# Designing a minibinder against a DUF4468 protein

The starting design is a helical minibinder of 93 residues. Its first two helices lie against the target, a DUF4468 domain-containing protein from Prevotellaceae, covering an aromatic patch bordered by charged side chains.

Target sequence: MRLILAVFISFLPIFMHAQSEWEKPKVSDSEVIQEKKAKPNPDAKYLEGAVPEVNGKVEWKLDLDVPGKSANEIYDIMLKFFTELTEGENQLEGSCVTLVNKSEHVVVANVKEWLVFTDKFLSLDRTKFYYTLIAYCSDNKLTVTMNRISYRYEDGRVKNGGYLYKAEEWISDEYAMNRKKTKLYRGSAKFRRKTIDRKDDLFSSIKTAVLK

Starting binder: QDPFHKVYFEILKAMKELEKELPKKDRKEFLEDEDDFREQYFEIFFEMHDYKNLSKKEEEKFAKKFFKLFAKQAIILEKLEEKNKKKKKKKKK

Here is the predicted structure of the unmutated complex.
Amino acid sequence: MRLILAVFISFLPIFMHAQSEWEKPKVSDSEVIQEKKAKPNPDAKYLEGAVPEVNGKVEWKLDLDVPGKSANEIYDIMLKFFTELTEGENQLEGSCVTLVNKSEHVVVANVKEWLVFTDKFLSLDRTKFYYTLIAYCSDNKLTVTMNRISYRYEDGRVKNGGYLYKAEEWISDEYAMNRKKTKLYRGSAKFRRKTIDRKDDLFSSIKTAVLK
Amino acid sequence: QDPFHKVYFEILKAMKELEKELPKKDRKEFLEDEDDFREQYFEIFFEMHDYKNLSKKEEEKFAKKFFKLFAKQAIILEKLEEKNKKKKKKKKK
């Protein structure tokens, strides 16, 4: 239905001025408000504590035992992983490994990528998503931190890609949740959900890479 | 750097300062008002974002929506602060 309406509108420019209230993609979220009590909260995994802070900064940390691998082996795996990550198709210009220290077994990547909220035919909602990954490699052990998180979200008020929003002021518990920590504020919640989901996917992929 | 988000933060900062001076009995209603304010802010913000390009008229429309929200919230806070100061004067020895 939405696809047919979008195609129809593109053929009739004058008809596009009367363009349809028939295509109201924003209405679908109102039906999710069906629940009031006794139902599982679909946002439960994104509530208090899902966005940890260290010294007032948003930071996720992966501490992983890697039995049977030396610091050098883990370093080589993580350098390869961060290099492939920052060279991927969803990566923006400037996404790269920025620092390597082979003697200390440390790898740093500044990642710049698209964080996608909606990617449907003729409906794309996404943000430029910036973060820093640091891998600290030791014999039998890997620590990875993810921090320095920010978003550049396109906005019709500006032509250069939008304003910059820091995670501490956008997805943190203080700014993304009510004071009782029972819900996420609507609208901005997609940033918190997708950031947490991306972090989980990244850490899961890192575990797979180093534990094989 | 987003000018509406900057004003939003200043209002939140003022609300946090006023909360420190409120008696416990007034806190529930204050927090519910804060929740309503934050939800309304984000509703306007993301409605505006749905426009890939804002005409001059649309920019004025959203500026008016934000101004109404911020002005309403500022008035609520001023009235509550005055009420709380009067209560403190009556309880002073």
């Amino acid at each position: 239905m939405r696809l047919i309406l979008a195609v129809f509108i593109s053929f009739l420019p004058i008809f596009m001025h009367a363009q349809s209230e028939w295509e109201k993609p924003k209405v679908s979220d109102s039906e999710v408000i069906q629940e009031k009590k006794a139902k599982p909260n679909p946002d439960a995994k994104y509530l208090e504590g899902a966005v940890p802070e260290v010294n007032g900064k948003v930071e996720w940390k992966l501490d992983l035992d890697v039995p049977g691998k030396s610091a050098n082996e883990i370093y080589d795996i993580m350098l390869k992983f961060f290099t492939e990550l920052t060279e991927g198709e969803n990566q923006l210009e400037g996404s790269c490994v920025t620092l390597v220290n082979k003697s200390e077994h440390v790898v740093v990547a500044n990642v710049k990528e698209w964080l996608v909220f909606t990617d449907k035919f003729l409906s794309l909602d996404r943000t430029k998503f910036y973060y820093t990954l640091i891998a600290y490699c030791s014999d039998n052990k890997l620590t990875v931190t993810m921090n320095r998180i920010s978003y550049r979200y396109e906005d019709g008020r500006v032509k250069n890609g939008g304003y910059l929003y820091k995670a501490e002021e956008w997805i943190s518990d203080e700014y993304a949740m009510n004071r009782k920590k029972t819900k996420l504020y609507r609208g901005s919640a997609k940033f918190r959900r997708k950031t947490i989901d991306r972090k989980d996917d990244l850490f899961s992929s890192i575990k797979t890479a180093v534990l094989k | 750097q987003d000018p509406f988000h900057k004003v939003y933060f200043e209002i939140l900062k003022a609300m946090k300062e006023l909360e420190k001076e409120l008696p416990k009995k007034d806190r529930k209603e204050f927090l519910e008002d804060e929740d309503d304010f934050r939800e309304q802010y984000f509703e306007i913000f993301f409605e505006m974002h749905d426009y890939k390009n804002l005409s001059k008229k649309e920019e004025e429309k959203f500026a008016k929506k934000f101004f109404k929200l911020f002005a309403k919230q500022a008035i609520i806070l001023e009235k509550l602060e005055e009420k709380n100061k009067k209560k403190k004067k009556k309880k002073k020895k």

All structures and outcomes here are computed predictions about the interface, not measurements. Each design changes the current lead, initially the starting binder, and its changes are kept only if it takes over.

## 1. His5Ala and Arg38Met

Binder His5 rests on target Tyr165 and Trp170, while binder Arg38 lies against target Tyr185 and hydrogen-bonds to the Glu174 backbone. What happens when both are replaced?

The pair is predicted to destabilize the complex greatly. The binder cannot be placed reliably, so there are no new contacts to interpret.

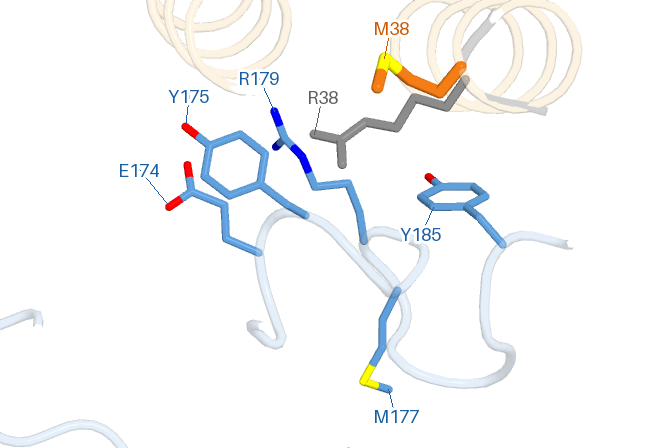
Arg38Met, overlaid on the earlier pose near target Glu174 and Tyr185, with the old side chain gray, the new orange and target residues blue. These views use one predicted model apiece and draw its polar contacts as dashes; some don't hold up in repeat predictions, and the text doesn't count them.

## 2. Glu34Gln and Phe46Met

Binder Glu34 forms a salt bridge with target Arg179, and binder Phe46 nestles among target Tyr153, Gly187, Ser188, Lys190 and Phe191. How do an amide and a flexible chain compare?

This is a poorer predicted binder. In a shifted pose, Gln34 loses Arg179 and Met46 reaches only target Arg186 and Gly187. Either loss could be responsible.

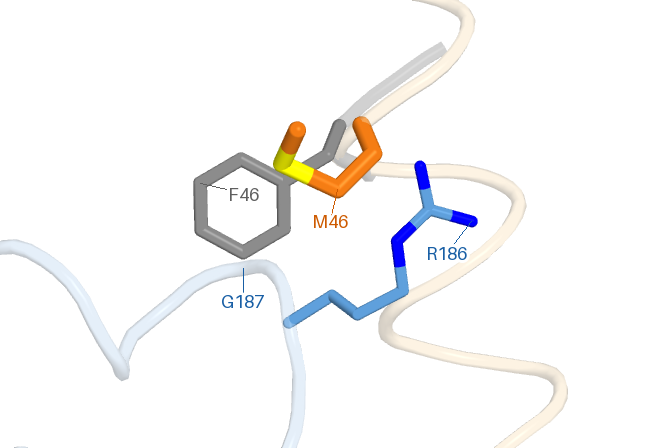
Phe46Met near target Arg186 and Gly187, with the old binder overlaid on the new pose.

## 3. Phe42His

Binder Phe42 sits against target Trp170, Tyr185 and Ser188. What does a smaller, polar ring do here?

It is predicted to improve binding, and this design becomes the current lead. As the pose adjusts, His42 still touches Trp170 and Tyr185 but adds hydrogen bonds to the target backbone at Tyr175, Gly187 and Ser188. Histidine probably satisfies polar groups that phenylalanine can only cover.

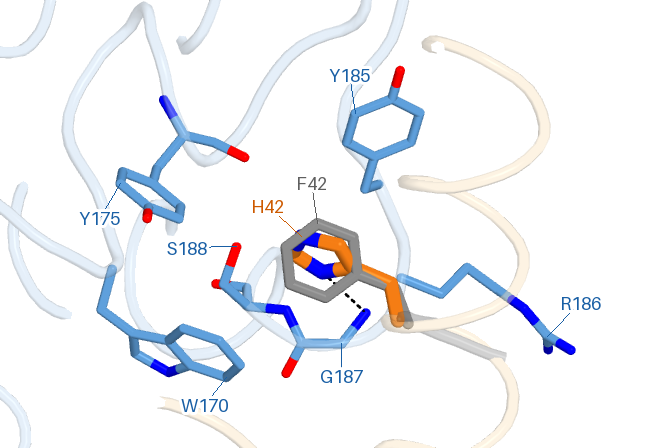
Phe42His near target Trp170, Tyr185, Gly187 and Ser188, with the old binder overlaid on the new pose.

## 4. Phe9Leu and Ser55Thr

Binder Phe9 touches target Glu169 and Tyr175, while the binder's loop residue Ser55 has no lasting partner. What follows from trimming one and enlarging the other?

The result is a better predicted binder, and both changes enter the current lead. Leu9 keeps the same neighbors, Thr55 stays free, and a shift brings binder Lys72 onto target Trp22. Leucine may fit more comfortably, but neither change can be credited alone.

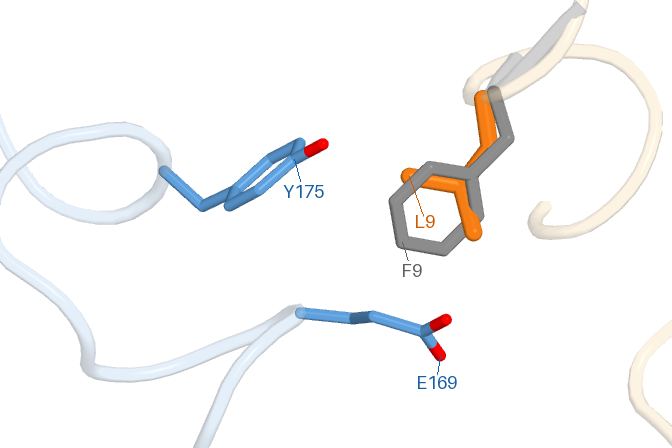
Phe9Leu near target Glu169 and Tyr175, with the old binder overlaid on the new pose.

## 5. Leu77Tyr

In the binder's third helix, Leu77 meets target Ile4. Does an aromatic ring make a difference?

Predicted binding is about the same. Tyr77 moves to target Leu3, apparently trading one hydrophobic contact for another.

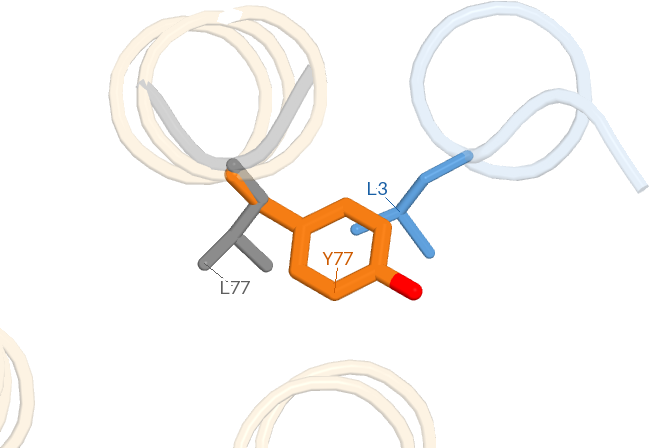
Leu77Tyr beside target Leu3, with the old binder overlaid on the new pose.

## 6. His42Thr

Binder His42 now touches target Trp170 and Tyr185 and hydrogen-bonds to the Gly187 and Ser188 backbone. How does another polar residue fare?

Threonine is predicted to bind far worse. It retains Tyr185 and Gly187 but loses Trp170 and the hydrogen bonds, probably because it is too short to span the site.

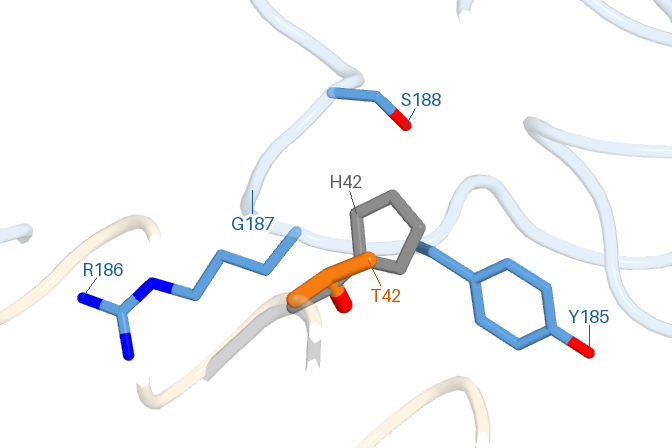
His42Thr near target Tyr185, Gly187 and Ser188, with the old binder overlaid on the new pose.

## 7. Arg38Met and Phe46Tyr

In the current lead, binder Arg38 hydrogen-bonds to target Tyr185 and the backbone of Glu174 and Met177. Binder Phe46 leans on target Arg186. What if the first loses its polar tip and the second gains one?

Together they are predicted to impair binding severely. Tyr46 stays on Arg186, while Met38 touches target Tyr175 and Tyr185 without hydrogen bonding. Those missing bonds are a plausible cause, though this pair alone cannot establish it.

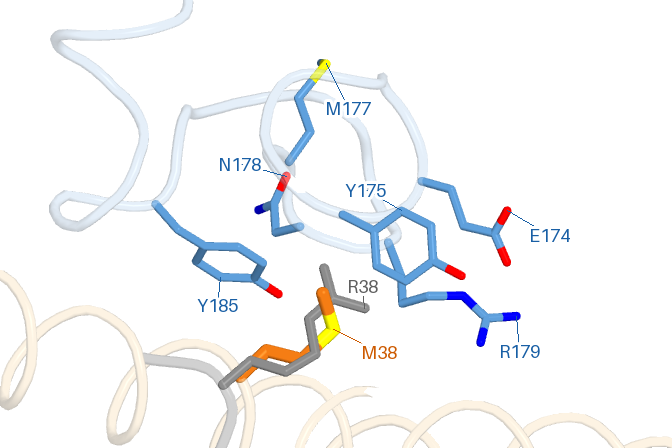
Arg38Met near target Glu174, Tyr175, Met177 and Tyr185.

## 8. Phe46Tyr and Lys91Ser

Binder Phe46 lies on target Arg186, and binder Lys91 has no regular contact. How does tyrosine behave with this different companion?

The predicted stability of the complex hardly changes. Tyr46 keeps Arg186 and Ser91 remains free. Tyrosine seems tolerated, which points to Arg38Met as the likely problem in design 7.

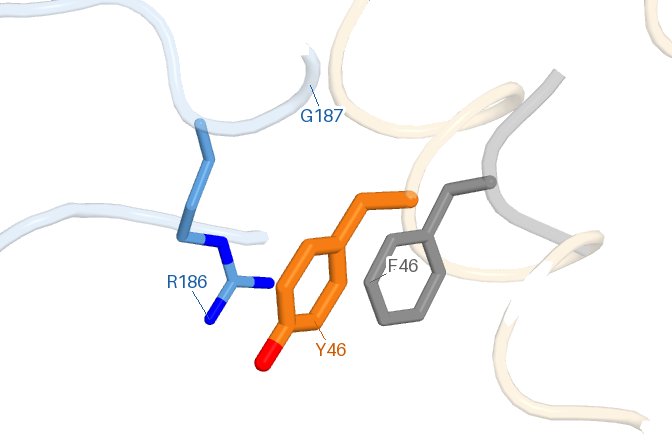
Phe46Tyr beside target Arg186 and Gly187.

## 9. His5Phe and Phe45Met

Binder His5 and Phe45 both touch target Tyr165 and Trp170. His5 also hydrogen-bonds to the target's Glu169 backbone, and Phe45 reaches target Tyr153 and Gly187. What comes of changing both?

This design is predicted to bind about as well as the current lead. Phe5 keeps the aromatic contacts without the hydrogen bond, while Met45 moves to target Tyr163. Binder Met48 and His49 also settle on Tyr163, perhaps compensating.

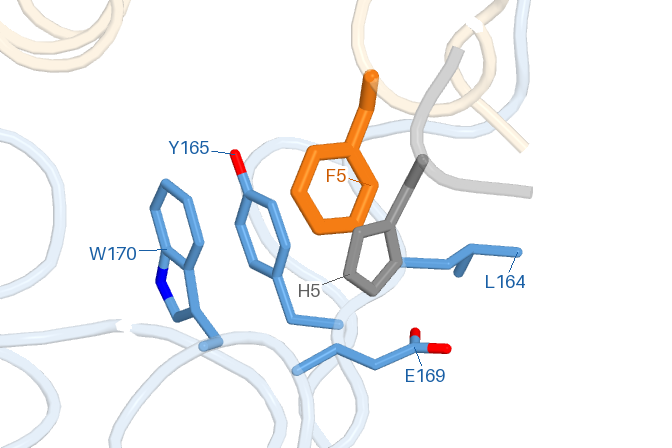
His5Phe near target Tyr165, Glu169 and Trp170.

## 10. Arg38Gln and Glu43Lys

Binder Arg38 hydrogen-bonds to target Glu174, Met177 and Tyr185, and binder Glu43 forms a salt bridge with target Arg186. What happens when one charge is removed and the other reversed?

Predicted binding holds steady. Lys43 loses Arg186, but Gln38 preserves the Glu174 backbone bond and the contact with Tyr185. Since methionine cannot donate that bond, position 38 probably needs a donor more than a charge.

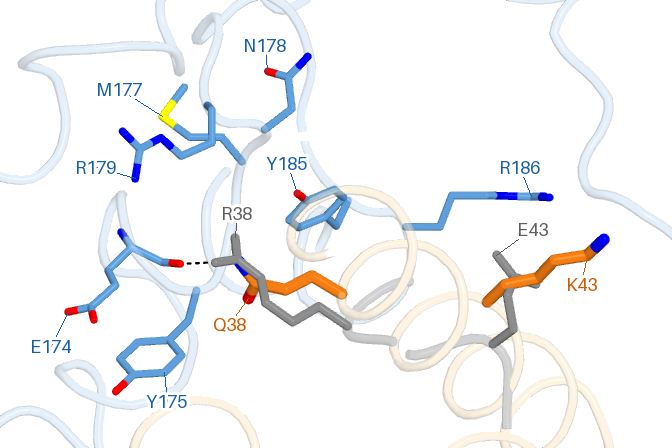
Arg38Gln and Glu43Lys near target Glu174, Tyr185 and Arg186.

## 11. Glu39Asp and Glu78Ser

Binder Glu39 pairs with target Lys183 and touches Tyr185, whereas binder Glu78 has no stable partner. Does shortening them matter?

There is little predicted effect. Ser78 stays free and Asp39 keeps both contacts, suggesting that either acid can reach the lysine.

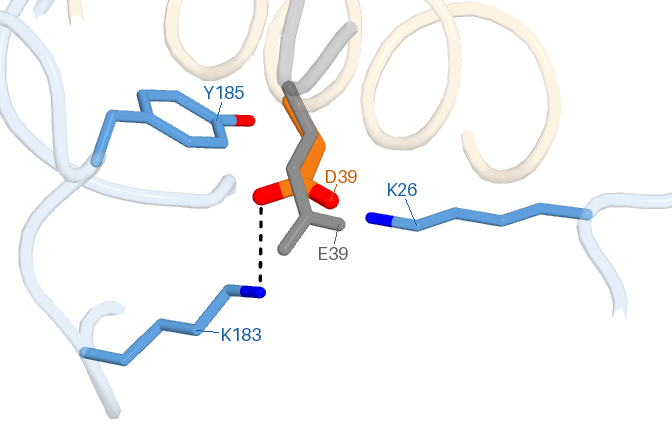
Glu39Asp near target Lys183 and Tyr185.

## 12. Gln40Tyr and Glu59Lys

Neither Gln40, in the binder's second helix, nor Glu59, in its third, consistently touches the target. What would you expect from replacing them?

The design is a much poorer predicted binder. Neither new residue finds a partner, yet the pose shifts and binder Asp35 loses its hydrogen bond to target Tyr185. The contacts do not explain so large an effect.

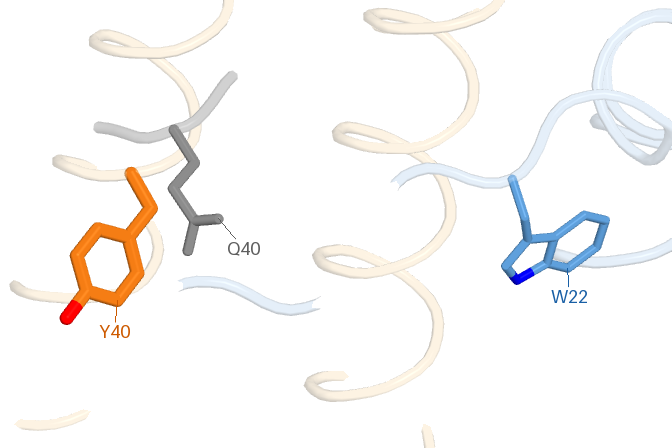
Gln40Tyr, shown with target Trp22.

## 13. Leu54Phe and Phe67Trp

The binder's loop residue Leu54 just grazes target Gly156, and binder Phe67 rests on target Phe15. What does extra bulk do?

It leaves predicted binding essentially unchanged. Phe54 reaches target Arg157, and Trp67 touches target Phe11 as well as Phe15. These sites seem to accept larger rings without rewarding them.

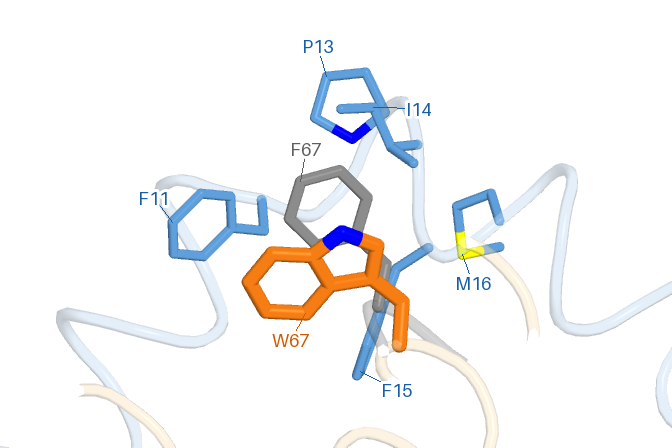
Phe67Trp near target Phe11 and Phe15.

## 14. Lys16Phe and Glu19Asp

On the binder's first helix, Lys16 forms a salt bridge with target Glu174, and Glu19 with target Arg179. How do a ring and a shorter acid compare?

They are predicted to destabilize the complex. Phe16 lies against target Glu174 and Tyr175, while Asp19 no longer holds Arg179. The new packing probably cannot repay the lost salt bridges, though their separate contributions are unknown.

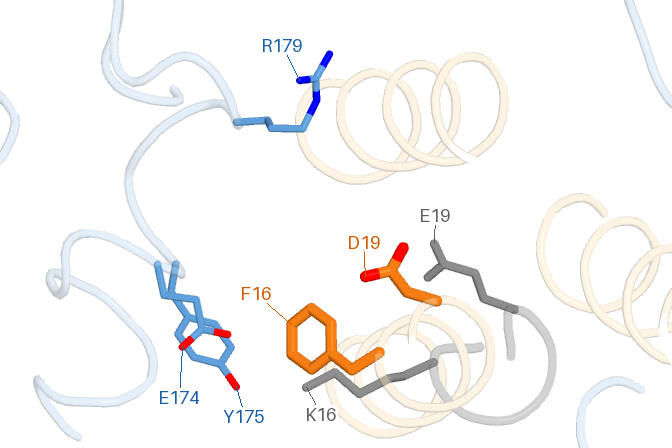
Lys16Phe and Glu19Asp near target Glu174, Tyr175 and Arg179.

## 15. Glu78Asp

Binder Glu78, in the third helix, makes no persistent target contact. What does shortening it alone do?

The design is a comparable predicted binder. Asp78 touches target Leu5, but an acid presumably gains little from a hydrophobic neighbor.

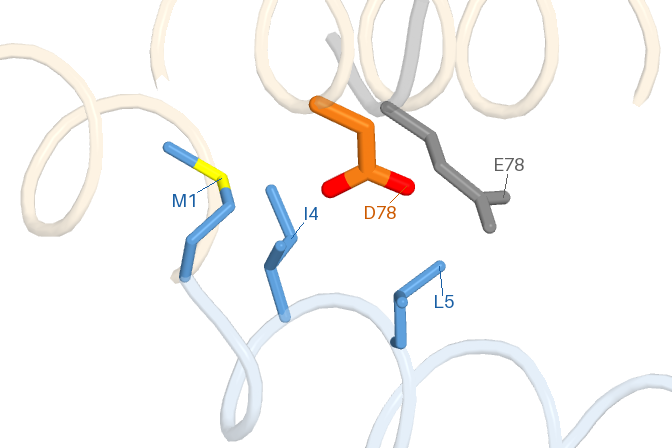
Glu78Asp near target Ile4 and Leu5.

## 16. His42Phe

Binder His42 combines ring packing with hydrogen bonds to the target's Gly187 and Ser188 backbone. How does the original phenylalanine fare in the current lead?

It is predicted to bind far worse. Phe42 touches the same target residues, including Trp170 and Tyr185, but makes no hydrogen bonds, and the pose shifts. This supports the inference that histidine's advantage comes from its ring nitrogens.

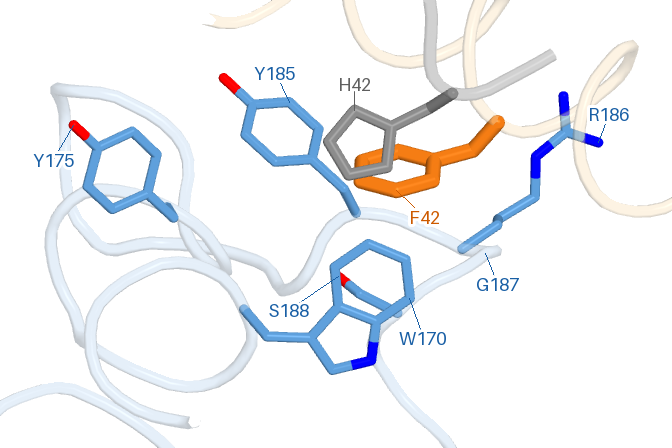
His42Phe near target Trp170, Tyr185, Gly187 and Ser188.

## 17. Lys64Ala

Binder Lys64, in the third helix, only brushes target His17. What if it is cut back?

Predicted binding stays level. Ala64 has no lasting contact, suggesting that the lysine contributes little.

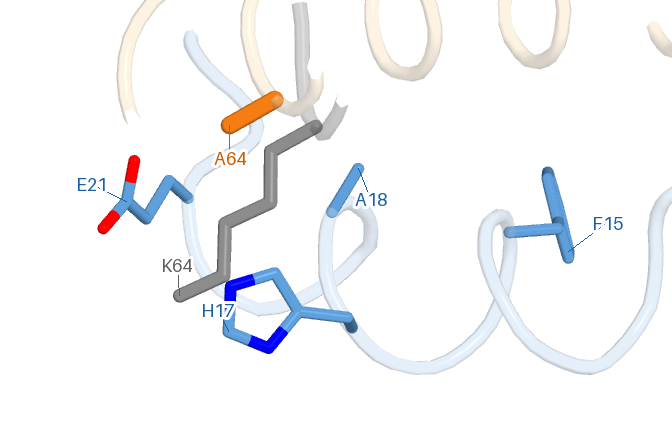
Lys64Ala near target Phe15 and His17.

## What this target wants from a binder

Design 4 is the best overall. It carries Phe9Leu, Phe42His and Ser55Thr and is predicted to bind far better than the starting design.

Final binder: QDPFHKVYLEILKAMKELEKELPKKDRKEFLEDEDDFREQYHEIFFEMHDYKNLTKKEEEKFAKKFFKLFAKQAIILEKLEEKNKKKKKKKKK

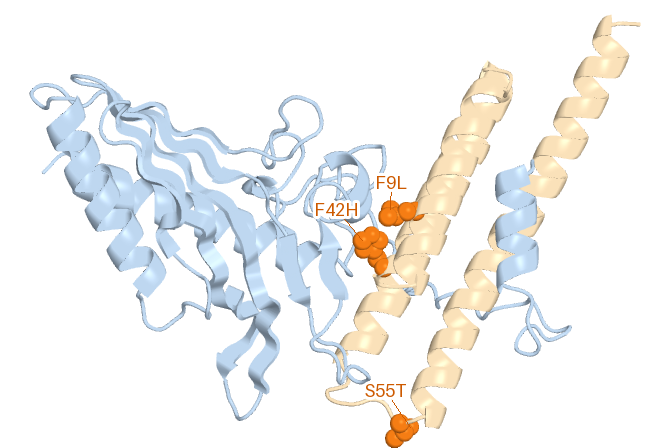
The final complex, with the target pale blue, the binder pale orange and the changed side chains as orange spheres.

The predictions favor side chains that both pack against this target and hydrogen-bond to its backbone. The clearest case is histidine at binder position 42, between target Trp170, Tyr185, Gly187 and Ser188. Position 38 appears to need a donor for the target's Glu174 backbone, either arginine or glutamine.

Around that center, the favored binder has a ring at position 5 against target Tyr165 and Trp170, leucine at 9 against target Tyr175, and phenylalanine or tyrosine at 46 against target Arg186. Lys16 and Glu19 supply charges complementary to target Glu174 and Arg179, and either acid at 39 pairs with target Lys183. The binder's third helix meets the target's hydrophobic N-terminal segment, where larger rings bring no predicted gain.

The predictions argue against phenylalanine or threonine at 42, methionine at 38, and giving up the salt bridges at 16 and 19 together. They also disfavor Glu34Gln with Phe46Met, and Gln40Tyr with Glu59Lys, the latter a reminder that residues without target contacts are not always free to change.